# Designing a minibinder for a Moritella ribosomal subunit interface protein

The target is the ribosomal subunit interface protein of an unclassified Moritella, possibly a single domain of it.

Target sequence: MKIQINTDKNISGQDELTQSVEDVLRSDLSRFSEQITRIEVHLSDENSSAKSGAADKRCLLEVRLAGERPIAINEHAETIWEAVTDASQQMVNLLETELAKHSKW

Starting binder sequence: PLSEMSDEELYAEAQRLAKRRDEEAFRRAIAVAREFSDRHGGNKQLNQAIESSRSTRDPRKRFRILAKVLLAIIRRALQ

The predicted pose of the binder on its target:
């Protein structure tokens, strides 16, 4: 299960952030490792300088399953950690639902 | 006391707390996270997760943020 994490220019200190995000995703998603071939994450701070709302941090989580099309979840939140943990939990919930469909066969 | 617990004992405590959803468990999880961060010279990502969890009003969401990050960071340190 390969994990690739990309951050945009507005996110600094990225080595420690990248490692911590990977560790969280492995913790949440490793039980699906038989089905997951690749995980891609894109982290961004889309509007830190703007006068808009507070939900400026974005996590795009894309999971590629063996023999199926990729699944993507996009979350916005006030902090990177809120966006990441929300996206990861939603992916867990979705994959649990997909496994339940297949296991009933 | 938390200051007398090893990193391995802090990890086990965090695992037990992650199974709970109450306010007391959340406060203790913050204390575990702060102890771990402080004894290792400060952990920027763990400190940011603490702050993120405190700014989140939904009790299940705030604990989820803290527990996921705390467990992941301690587990990596134990490897």
């Amino acid at each position: 299960m390969k994990i690739q994490i990309n951050t945009d220019k507005n996110i600094s200190g990225q080595d420690e952030l990248t490692q911590s995000v990977e560790d969280v995703l492995r913790s949440d998603l490793s039980r699906f490792s038989e089905q997951i071939t690749r995980i891609e994450v894109h982290l961004s701070d889309e509007n830190s300088s703007a006068k808009s709302g507070a939900a400026d941090k974005r996590c795009l989580l894309e999971v590629r399953l063996a023999g199926e099309r990729p699944i993507a979840i996009n979350e916005h939140a006030e902090t990177i950690w809120e966006a990441v943990t929300d996206a990861s939990q939603q992916m867990v919930n979705l994959l649990e639902t997909e496994l339940a469909k297949h296991s009933k066969w | 006391p938390l200051s007398e617990m090893s990193d391995e004992e802090l990890y086990a405590e965090a695992q037990r707390l992650a199974k709970r959803r109450d306010e007391e468990a959340f406060r203790r999880a913050i204390a575990v996270a702060r102890e771990f961060s402080d004894r290792h010279g400060g952990n920027k990502q763990l400190n940011q997760a603490i702050e993120s969890s405190r700014s989140t009003r939904d009790p299940r969401k705030r604990f989820r943020i803290l527990a996921k990050v705390l467990l992941a960071i301690i587990r990596r340190a134990l490897q």

Every structure and binding outcome here is a computed prediction, and none has been measured in an experiment.

## Around the target's Trp81 and acidic side chains

The first candidate changes the binder's Gln45 to Phe, Ala49 to Val and Lys68 to Val. On helix 3, Gln45 lies against the target's Glu16, Leu17 and Ser20 and hydrogen-bonds to Trp81, which Ala49 also touches. On helix 4, Lys68 forms a salt bridge with the target's Asp28, hydrogen-bonds to Gln89 and touches Thr85.

Computed against the incumbent (the best design so far, here the starting one), the changes are strongly negative for binding. No reliable placement on the target emerges, so the reason must be inferred: Phe and Val cannot supply the side-chain hydrogen bonds or charge they replace. The candidate is dropped.

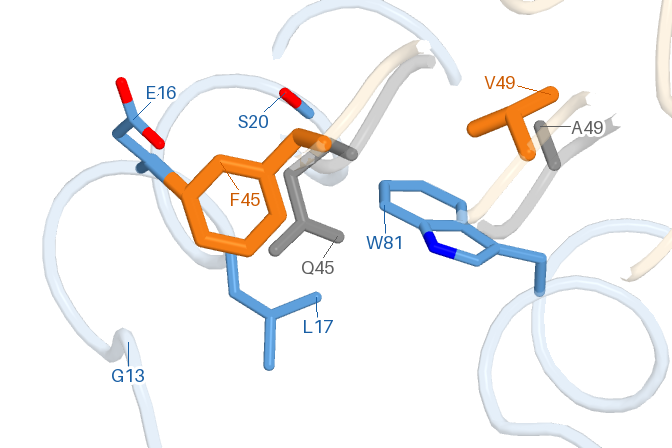
Gln45 to Phe and Ala49 to Val, with old side chains in gray, new ones in orange and the target's Glu16, Leu17, Ser20 and Trp81 in blue. Each close-up shows one of several predicted models, with close polar atoms joined by dashes; the text goes by what most predictions agree on, which may be fewer bonds.

The next changes are Lys61 to Tyr and Arg64 to Phe, both on helix 4. Lys61 forms salt bridges with the target's Glu82 and Asp86, while Arg64 pairs with Asp86 and leans on Gln89. These changes are expected to weaken the complex greatly, and the binding geometry becomes uncertain. Uncharged rings probably leave this acidic patch without its counter-charges.

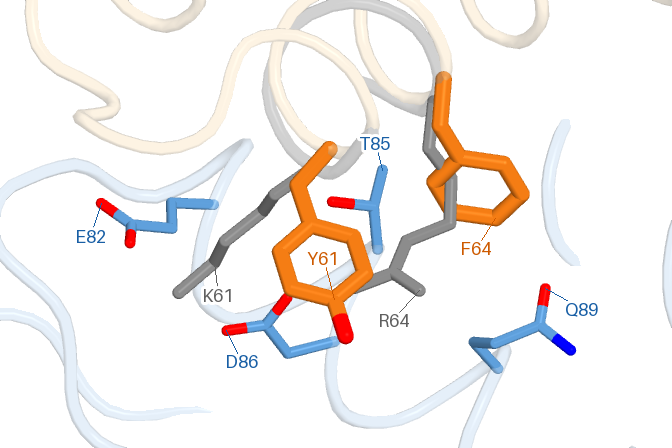
Lys61 to Tyr and Arg64 to Phe, overlaid on the incumbent's pose, near the target's Glu82, Asp86 and Gln89.

Another candidate takes Ala49 to Phe, Lys68 to Arg and Val69 to Met. Ala49 and Val69 both touch the target's Trp81, and Lys68 pairs with Asp28. The binder bearing these changes is predicted to engage the target far less tightly than the incumbent does, with no dependable arrangement. Arg keeps the positive charge, so crowding around Trp81 is a plausible cause, though Arg's different shape could also matter.

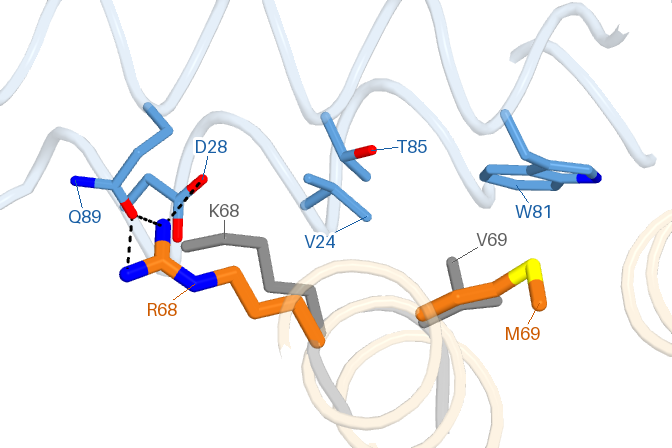
Lys68 to Arg and Val69 to Met near the target's Val24, Asp28, Trp81 and Gln89.

## The target's Thr79 edge and the neighboring helices

Now Asp38 changes to Glu, Ser52 to Ala and Ile74 to Met. Only Ser52, on helix 3, steadily meets the target, touching and hydrogen-bonding to Thr79 in a loop. With these changes in place, the binder appears in the model to roughly match the incumbent, which stays. Ala52 still touches Thr79 without the hydrogen bond, and the other new residues make no lasting contact. The serine hydroxyl therefore seems dispensable.

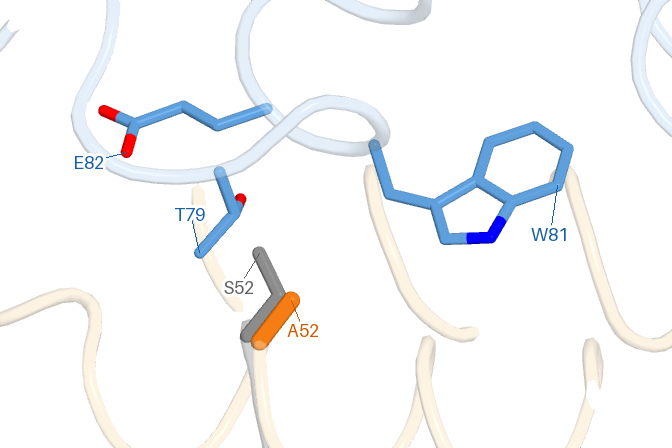
Ser52 to Ala beside the target's Thr79, Trp81 and Glu82.

The following candidate changes Ser52 to Arg and Arg76 to Gln. Ser52 sits against the target's Thr79, while Arg76, on helix 4, hydrogen-bonds to Gln19 and touches Asp23. According to the prediction, the pair makes the binder much worse at holding the target, and its position is unresolved. Arg may be too long for the space beside Thr79, and Gln removes a positive charge near Asp23. Either could be responsible.

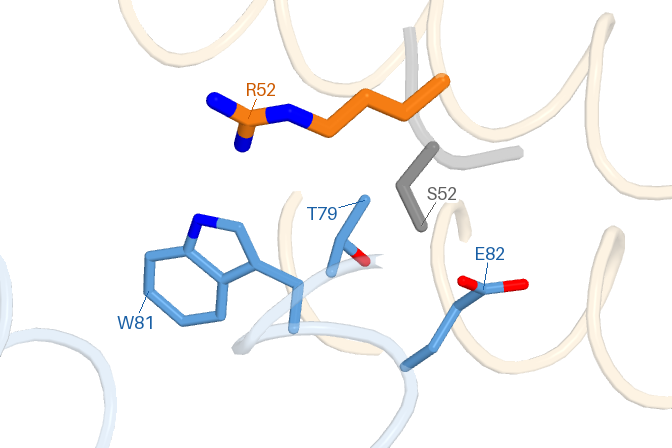
Ser52 to Arg beside the target's Thr79, Trp81 and Glu82.

Next come Gln45 to Trp, Arg64 to Leu and Ile65 to Phe. Gln45 hydrogen-bonds to the target's Trp81, Arg64 pairs with Asp86, and Ile65, on helix 4, rests against Glu82. Predicted affinity, with the incumbent as reference, decreases sharply, and no convincing complex forms in the model. Hydrophobic bulk helps only where there is room and a nonpolar surface to bury, and here it probably meets polar groups while costing a salt bridge.

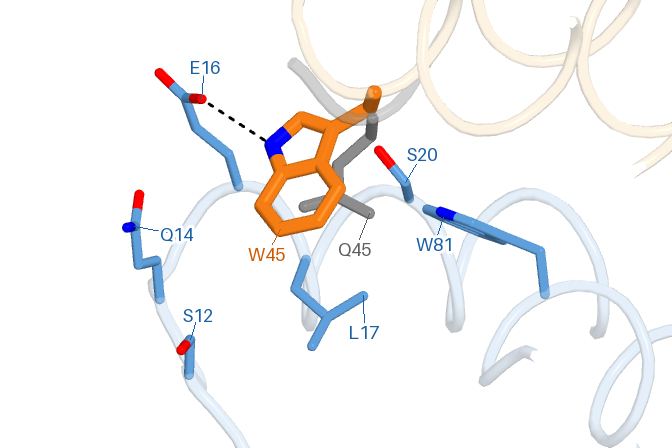
Gln45 to Trp among the target's Glu16, Leu17, Ser20 and Trp81.

A further candidate changes Gln45 to Ile, Val69 to Leu and Arg76 to Tyr. The first two old residues contact the target's Trp81, and Arg76 reaches Gln19 and Asp23. Computed against the incumbent, the set is heavily negative for binding. With no trustworthy geometry to inspect, possible causes include the larger Leu beside Trp81, the lost charge near Asp23 and the lost glutamine hydrogen bonding.

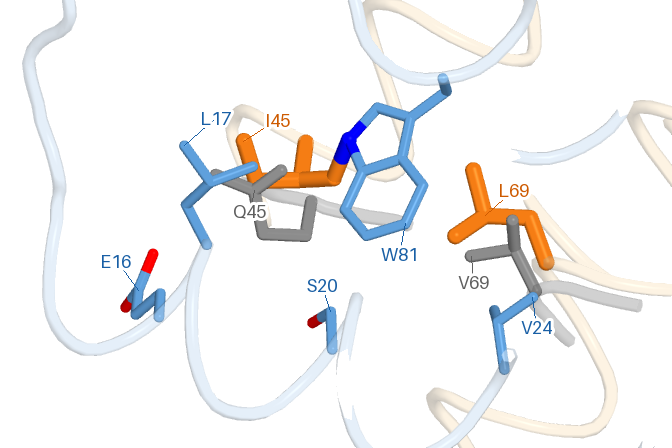
Gln45 to Ile and Val69 to Leu near the target's Leu17, Ser20, Val24 and Trp81.

On helix 4, Arg64 now changes to Lys, Ile65 to Val and Lys68 to Tyr. The old residues meet the target's Asp86, Glu82 and Asp28, respectively. The combination is expected to leave the complex much weaker, without a well-defined binding mode. The first two changes are chemically mild, so suspicion falls on Tyr68, which cannot form the Asp28 salt bridge, although this candidate does not isolate it.

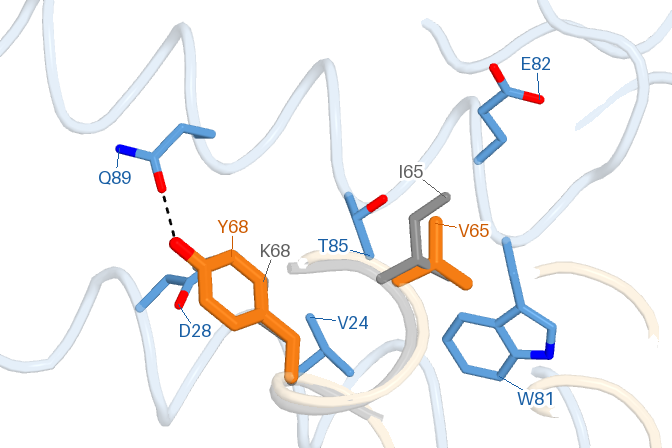
Lys68 to Tyr and Ile65 to Val near the target's Asp28, Glu82, Thr85 and Gln89.

The next set is Gln45 to Ile, Ser52 to Thr and Lys61 to Arg. Gln45 and Ser52 hydrogen-bond to the target's Trp81 and Thr79, respectively, and Lys61 bridges Glu82 and Asp86. This binder is predicted to engage the target far less tightly than the incumbent does.

Ile45 touches the target's Glu16, Ser20 and Trp81 but loses Leu17 and the hydrogen bonding. Thr52 touches Thr79 and Glu82 with no hydrogen bond, and Arg61 keeps the salt bridges. Elsewhere in the binder, Thr56 gains a hydrogen bond to the target's Glu82 and Ala49 leaves Trp81. Several small losses may add up, but the contacts do not clearly explain so large a drop.

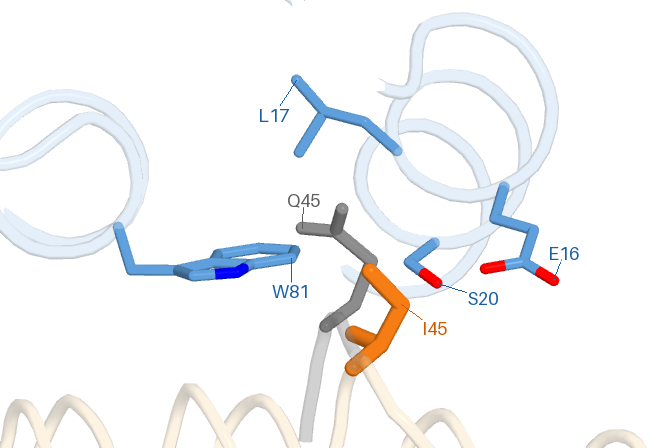
Gln45 to Ile among the target's Glu16, Leu17, Ser20 and Trp81.

On helix 3, Ala49 changes to Met and Ser52 to Lys. These small residues lie against the target's Trp81 and Thr79. With the pair in place, the binder appears in the prediction to underperform the incumbent badly, and it cannot be placed with confidence. Both replacements are long and may hold the helix away from the target.

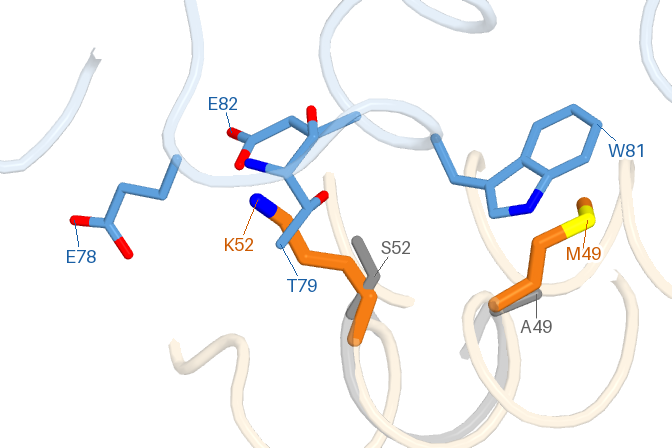
Ser52 to Lys and Ala49 to Met, overlaid on the incumbent's pose, near the target's Thr79, Trp81 and Glu82.

## The binder's loops and contact helices

This candidate changes Glu4 to Arg and Arg57 to Pro. Both sit in binder loops, and neither has a lasting contact with the target. According to the prediction, the pair makes the binder better at holding the target, and the candidate becomes the incumbent.

Neither new residue steadily touches the target, so direct contacts do not explain the gain. Proline restricts backbone motion and may stiffen the loop leading into helix 4, but its effect cannot be separated from that of Arg4. In this incumbent, the binder's Arg76 forms a salt bridge with the target's Asp23.

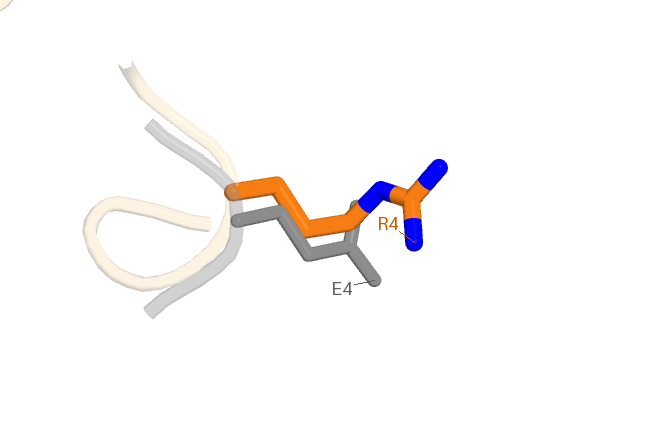
Glu4 to Arg, with no target residue near enough to be drawn.

Building on that design, Arg64 changes to Gly and Ile65 to Glu. Arg64 pairs with the target's Asp86, and Ile65 touches Glu82. Computed affinity falls steeply relative to the incumbent, and the docked arrangement is unreliable. Glycine removes the salt bridge and tends to loosen helices, while Glu probably brings a repelling charge to the acidic patch.

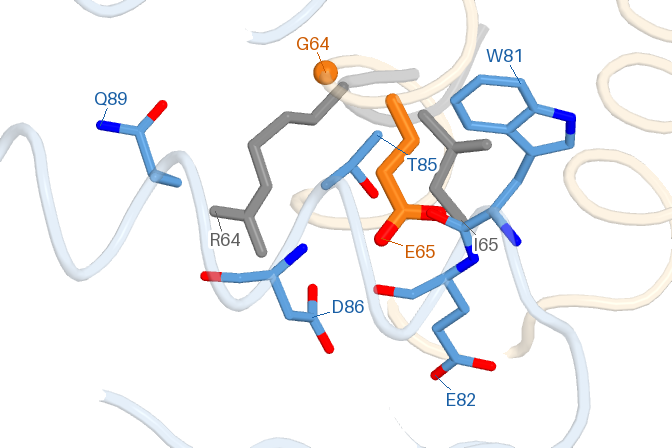
Arg64 to Gly and Ile65 to Glu, overlaid on the incumbent's pose, near the target's Glu82, Asp86 and Gln89.

Then come Ala49 to Tyr, Ser52 to Trp and Arg76 to Ser. The old residues meet the target's Trp81, Thr79, and Gln19 and Asp23, respectively. Computed against the incumbent, these changes are strongly negative for binding, with no credible placement. Large rings may not fit under helix 3, and Ser cannot maintain the Asp23 salt bridge.

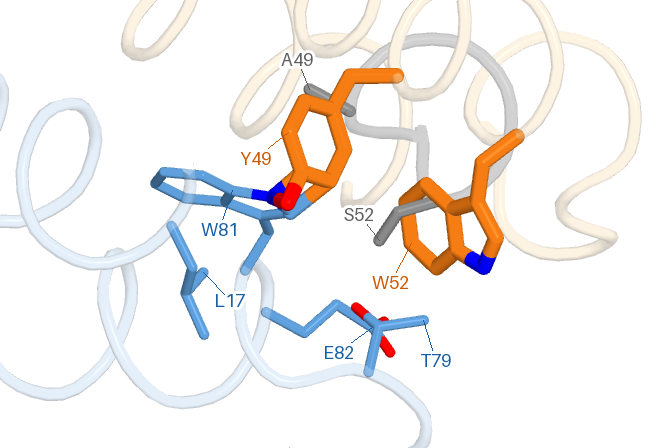
Ser52 to Trp and Ala49 to Tyr near the target's Thr79, Trp81 and Glu82.

Another candidate changes Lys61 to Met and Ile65 to Trp. Both old residues touch the target's Glu82, and Lys61 forms salt bridges with it and Asp86. The pair is expected to weaken the complex severely, leaving its geometry in doubt. Met offers much of lysine's reach without its charge, and Trp may crowd Glu82.

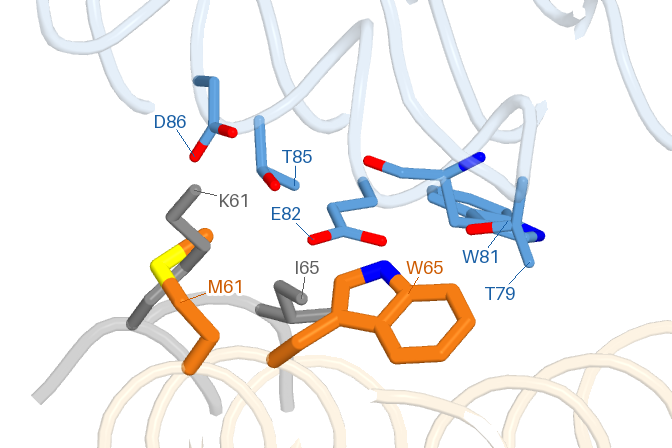
Ile65 to Trp and Lys61 to Met near the target's Trp81, Glu82 and Asp86.

Now Ser52 changes to Lys, Lys61 to Asn and Arg76 to Val. Ser52 contacts the target's Thr79, Lys61 pairs with Glu82 and Asp86, and Arg76 pairs with Asp23. The modelled binder engages the target much less tightly than the incumbent does and finds no clear position. A new lysine beside Thr79 probably cannot replace charges removed from opposite ends of helix 4, and its length may itself interfere.

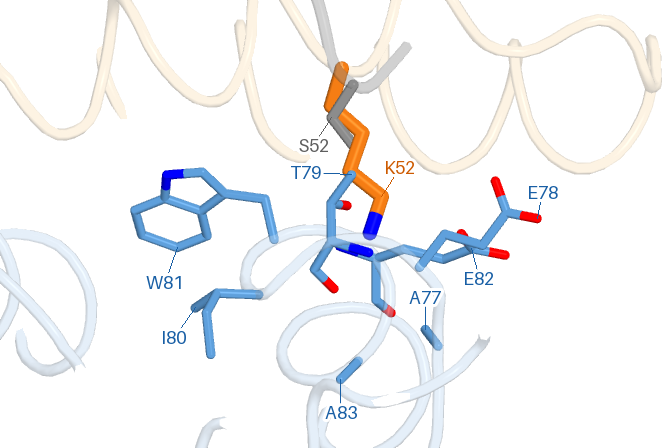
Ser52 to Lys, overlaid on the incumbent's pose, near the target's Glu78, Thr79, Trp81 and Glu82.

The next changes are Lys68 to His and Ala72 to Tyr. Lys68 engages the target's Asp28, Thr85 and Gln89, while Ala72, a turn further along helix 4, nestles against Asp23 and Val24. With both in place, the binder is predicted to fall far short of the incumbent, and its orientation is uncertain. His is shorter than Lys and mostly uncharged at neutral pH, and Tyr probably overfills the space alanine occupies.

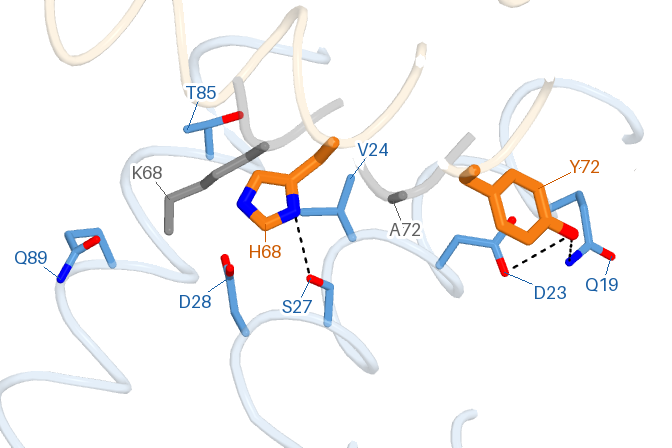
Lys68 to His and Ala72 to Tyr near the target's Asp23, Val24, Asp28 and Gln89.

## Along the target's Ser20 and Ser27

This candidate changes Ala29 to Leu, Ile73 to Gln and Arg75 to Asn. Ala29, on helix 2, has no regular target contact. On helix 4, Ile73 only grazes the target's Ser20, and Arg75 only brushes Ser27. According to the prediction, the changes improve the binder's hold on the target, and all are carried forward in a new incumbent.

Gln73 hydrogen-bonds to the target's Ser20, while Leu29 and Asn75 make no persistent contact. The binder's Arg76 rests less closely on Asp23 but keeps its salt bridge. An amide suits a serine hydroxyl better than isoleucine does, which may explain the gain, though the accompanying changes could contribute.

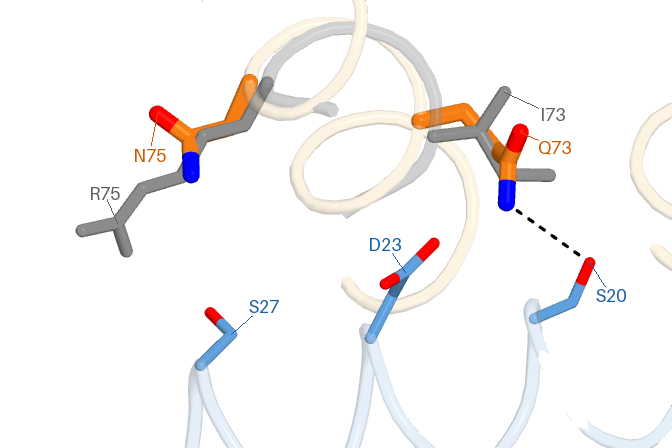
Ile73 to Gln and Arg75 to Asn near the target's Ser20, Asp23 and Ser27.

From there, Gln45 changes to Ile, Arg60 to Val and Asn75 to Glu. Gln45 hydrogen-bonds to the target's Trp81 and touches Glu16, Leu17 and Ser20, while the other two have no stable contact. Predicted affinity is about maintained, so the incumbent stays.

Ile45 again loses the hydrogen bonding and Leu17, and Val60 makes no lasting contact. However, Glu75 hydrogen-bonds to the target's Ser27, and the binder's Gln48 to Trp81. The binder's Arg64 and Ile65 pick up Thr85 and Trp81, while Ala49 and Lys61 no longer lie against Trp81 and Glu82, respectively. Gains may offset losses here. Ile45 is tolerated in this setting, so it need not have caused the earlier drops.

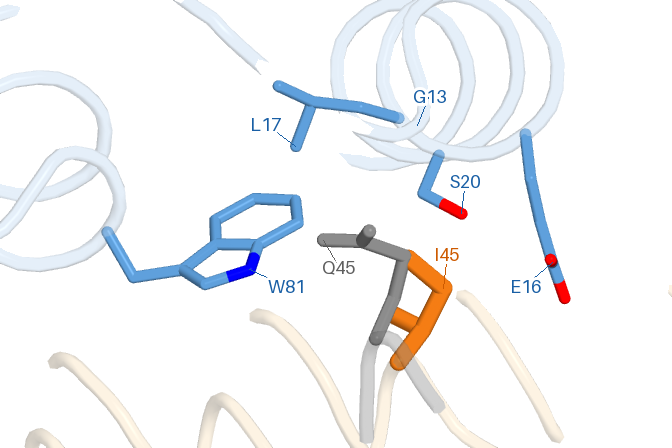
Gln45 to Ile near the target's Gly13, Glu16, Leu17, Ser20 and Trp81.

Another candidate changes Arg64 to Gly, Ile65 to Tyr and Gln73 to Leu. Arg64 pairs with the target's Asp86, Ile65 touches Glu82, and Gln73 hydrogen-bonds to Ser20. Computed against the incumbent, the set is sharply negative for binding and yields no dependable complex. It removes a salt bridge and a hydrogen bond while adding bulk beside Glu82, and any of these may matter.

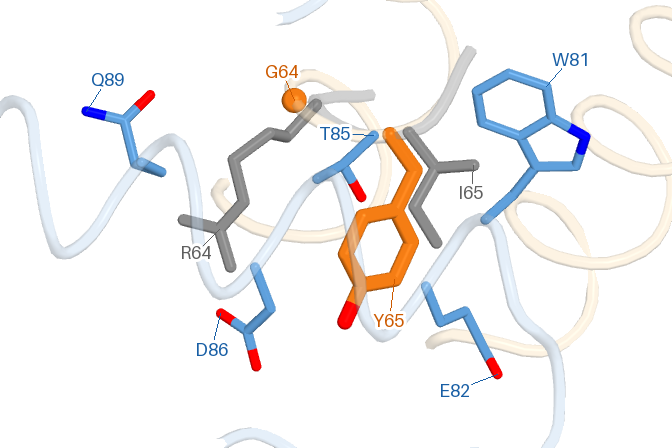
Ile65 to Tyr and Arg64 to Gly near the target's Trp81, Glu82, Thr85 and Asp86.

## The interface as a whole

The best design overall carries Glu4 to Arg, Ala29 to Leu, Arg57 to Pro, Ile73 to Gln and Arg75 to Asn. It is predicted to bind better than the starting design, with a confidently modelled interface.

Final binder sequence: PLSRMSDEELYAEAQRLAKRRDEEAFRRLIAVAREFSDRHGGNKQLNQAIESSRSTPDPRKRFRILAKVLLAQINRALQ

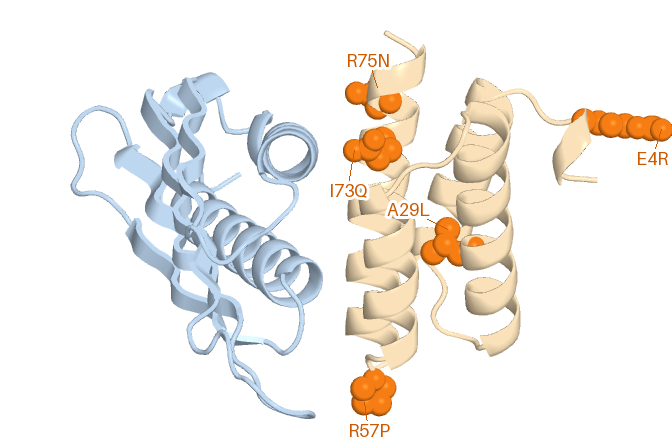
The whole final complex, with the target in pale blue, the binder in pale orange and the side chains that differ from the start as orange spheres.

The predictions favor long, positive side chains along binder helix 4: Lys61 for the target's Glu82 and Asp86, Arg64 for Asp86, Lys68 for Asp28, and Arg76 for Asp23. Every candidate altering one of these is predicted to bind far worse, even when the charge is kept. Each carries other changes too, so the evidence supports the group more firmly than any single member.

They also favor compact residues where the surfaces meet closely: binder Ala49 and Val69 against the target's Trp81, Ala72 against Asp23 and Val24, and Ser or Ala at 52 against Thr79, with Ile65 beside Glu82. Glutamines at binder positions 45 and 73 supply hydrogen bonds to the target's Trp81 and Ser20, although Ile can serve at 45 alongside other changes.

On this computed evidence, avoid trading the positive charges for neutral side chains, enlarging the close-fitting residues, or placing an acid beside the target's acidic patch. The predicted gains come from positions with little or no initial contact, with the established interface left in place.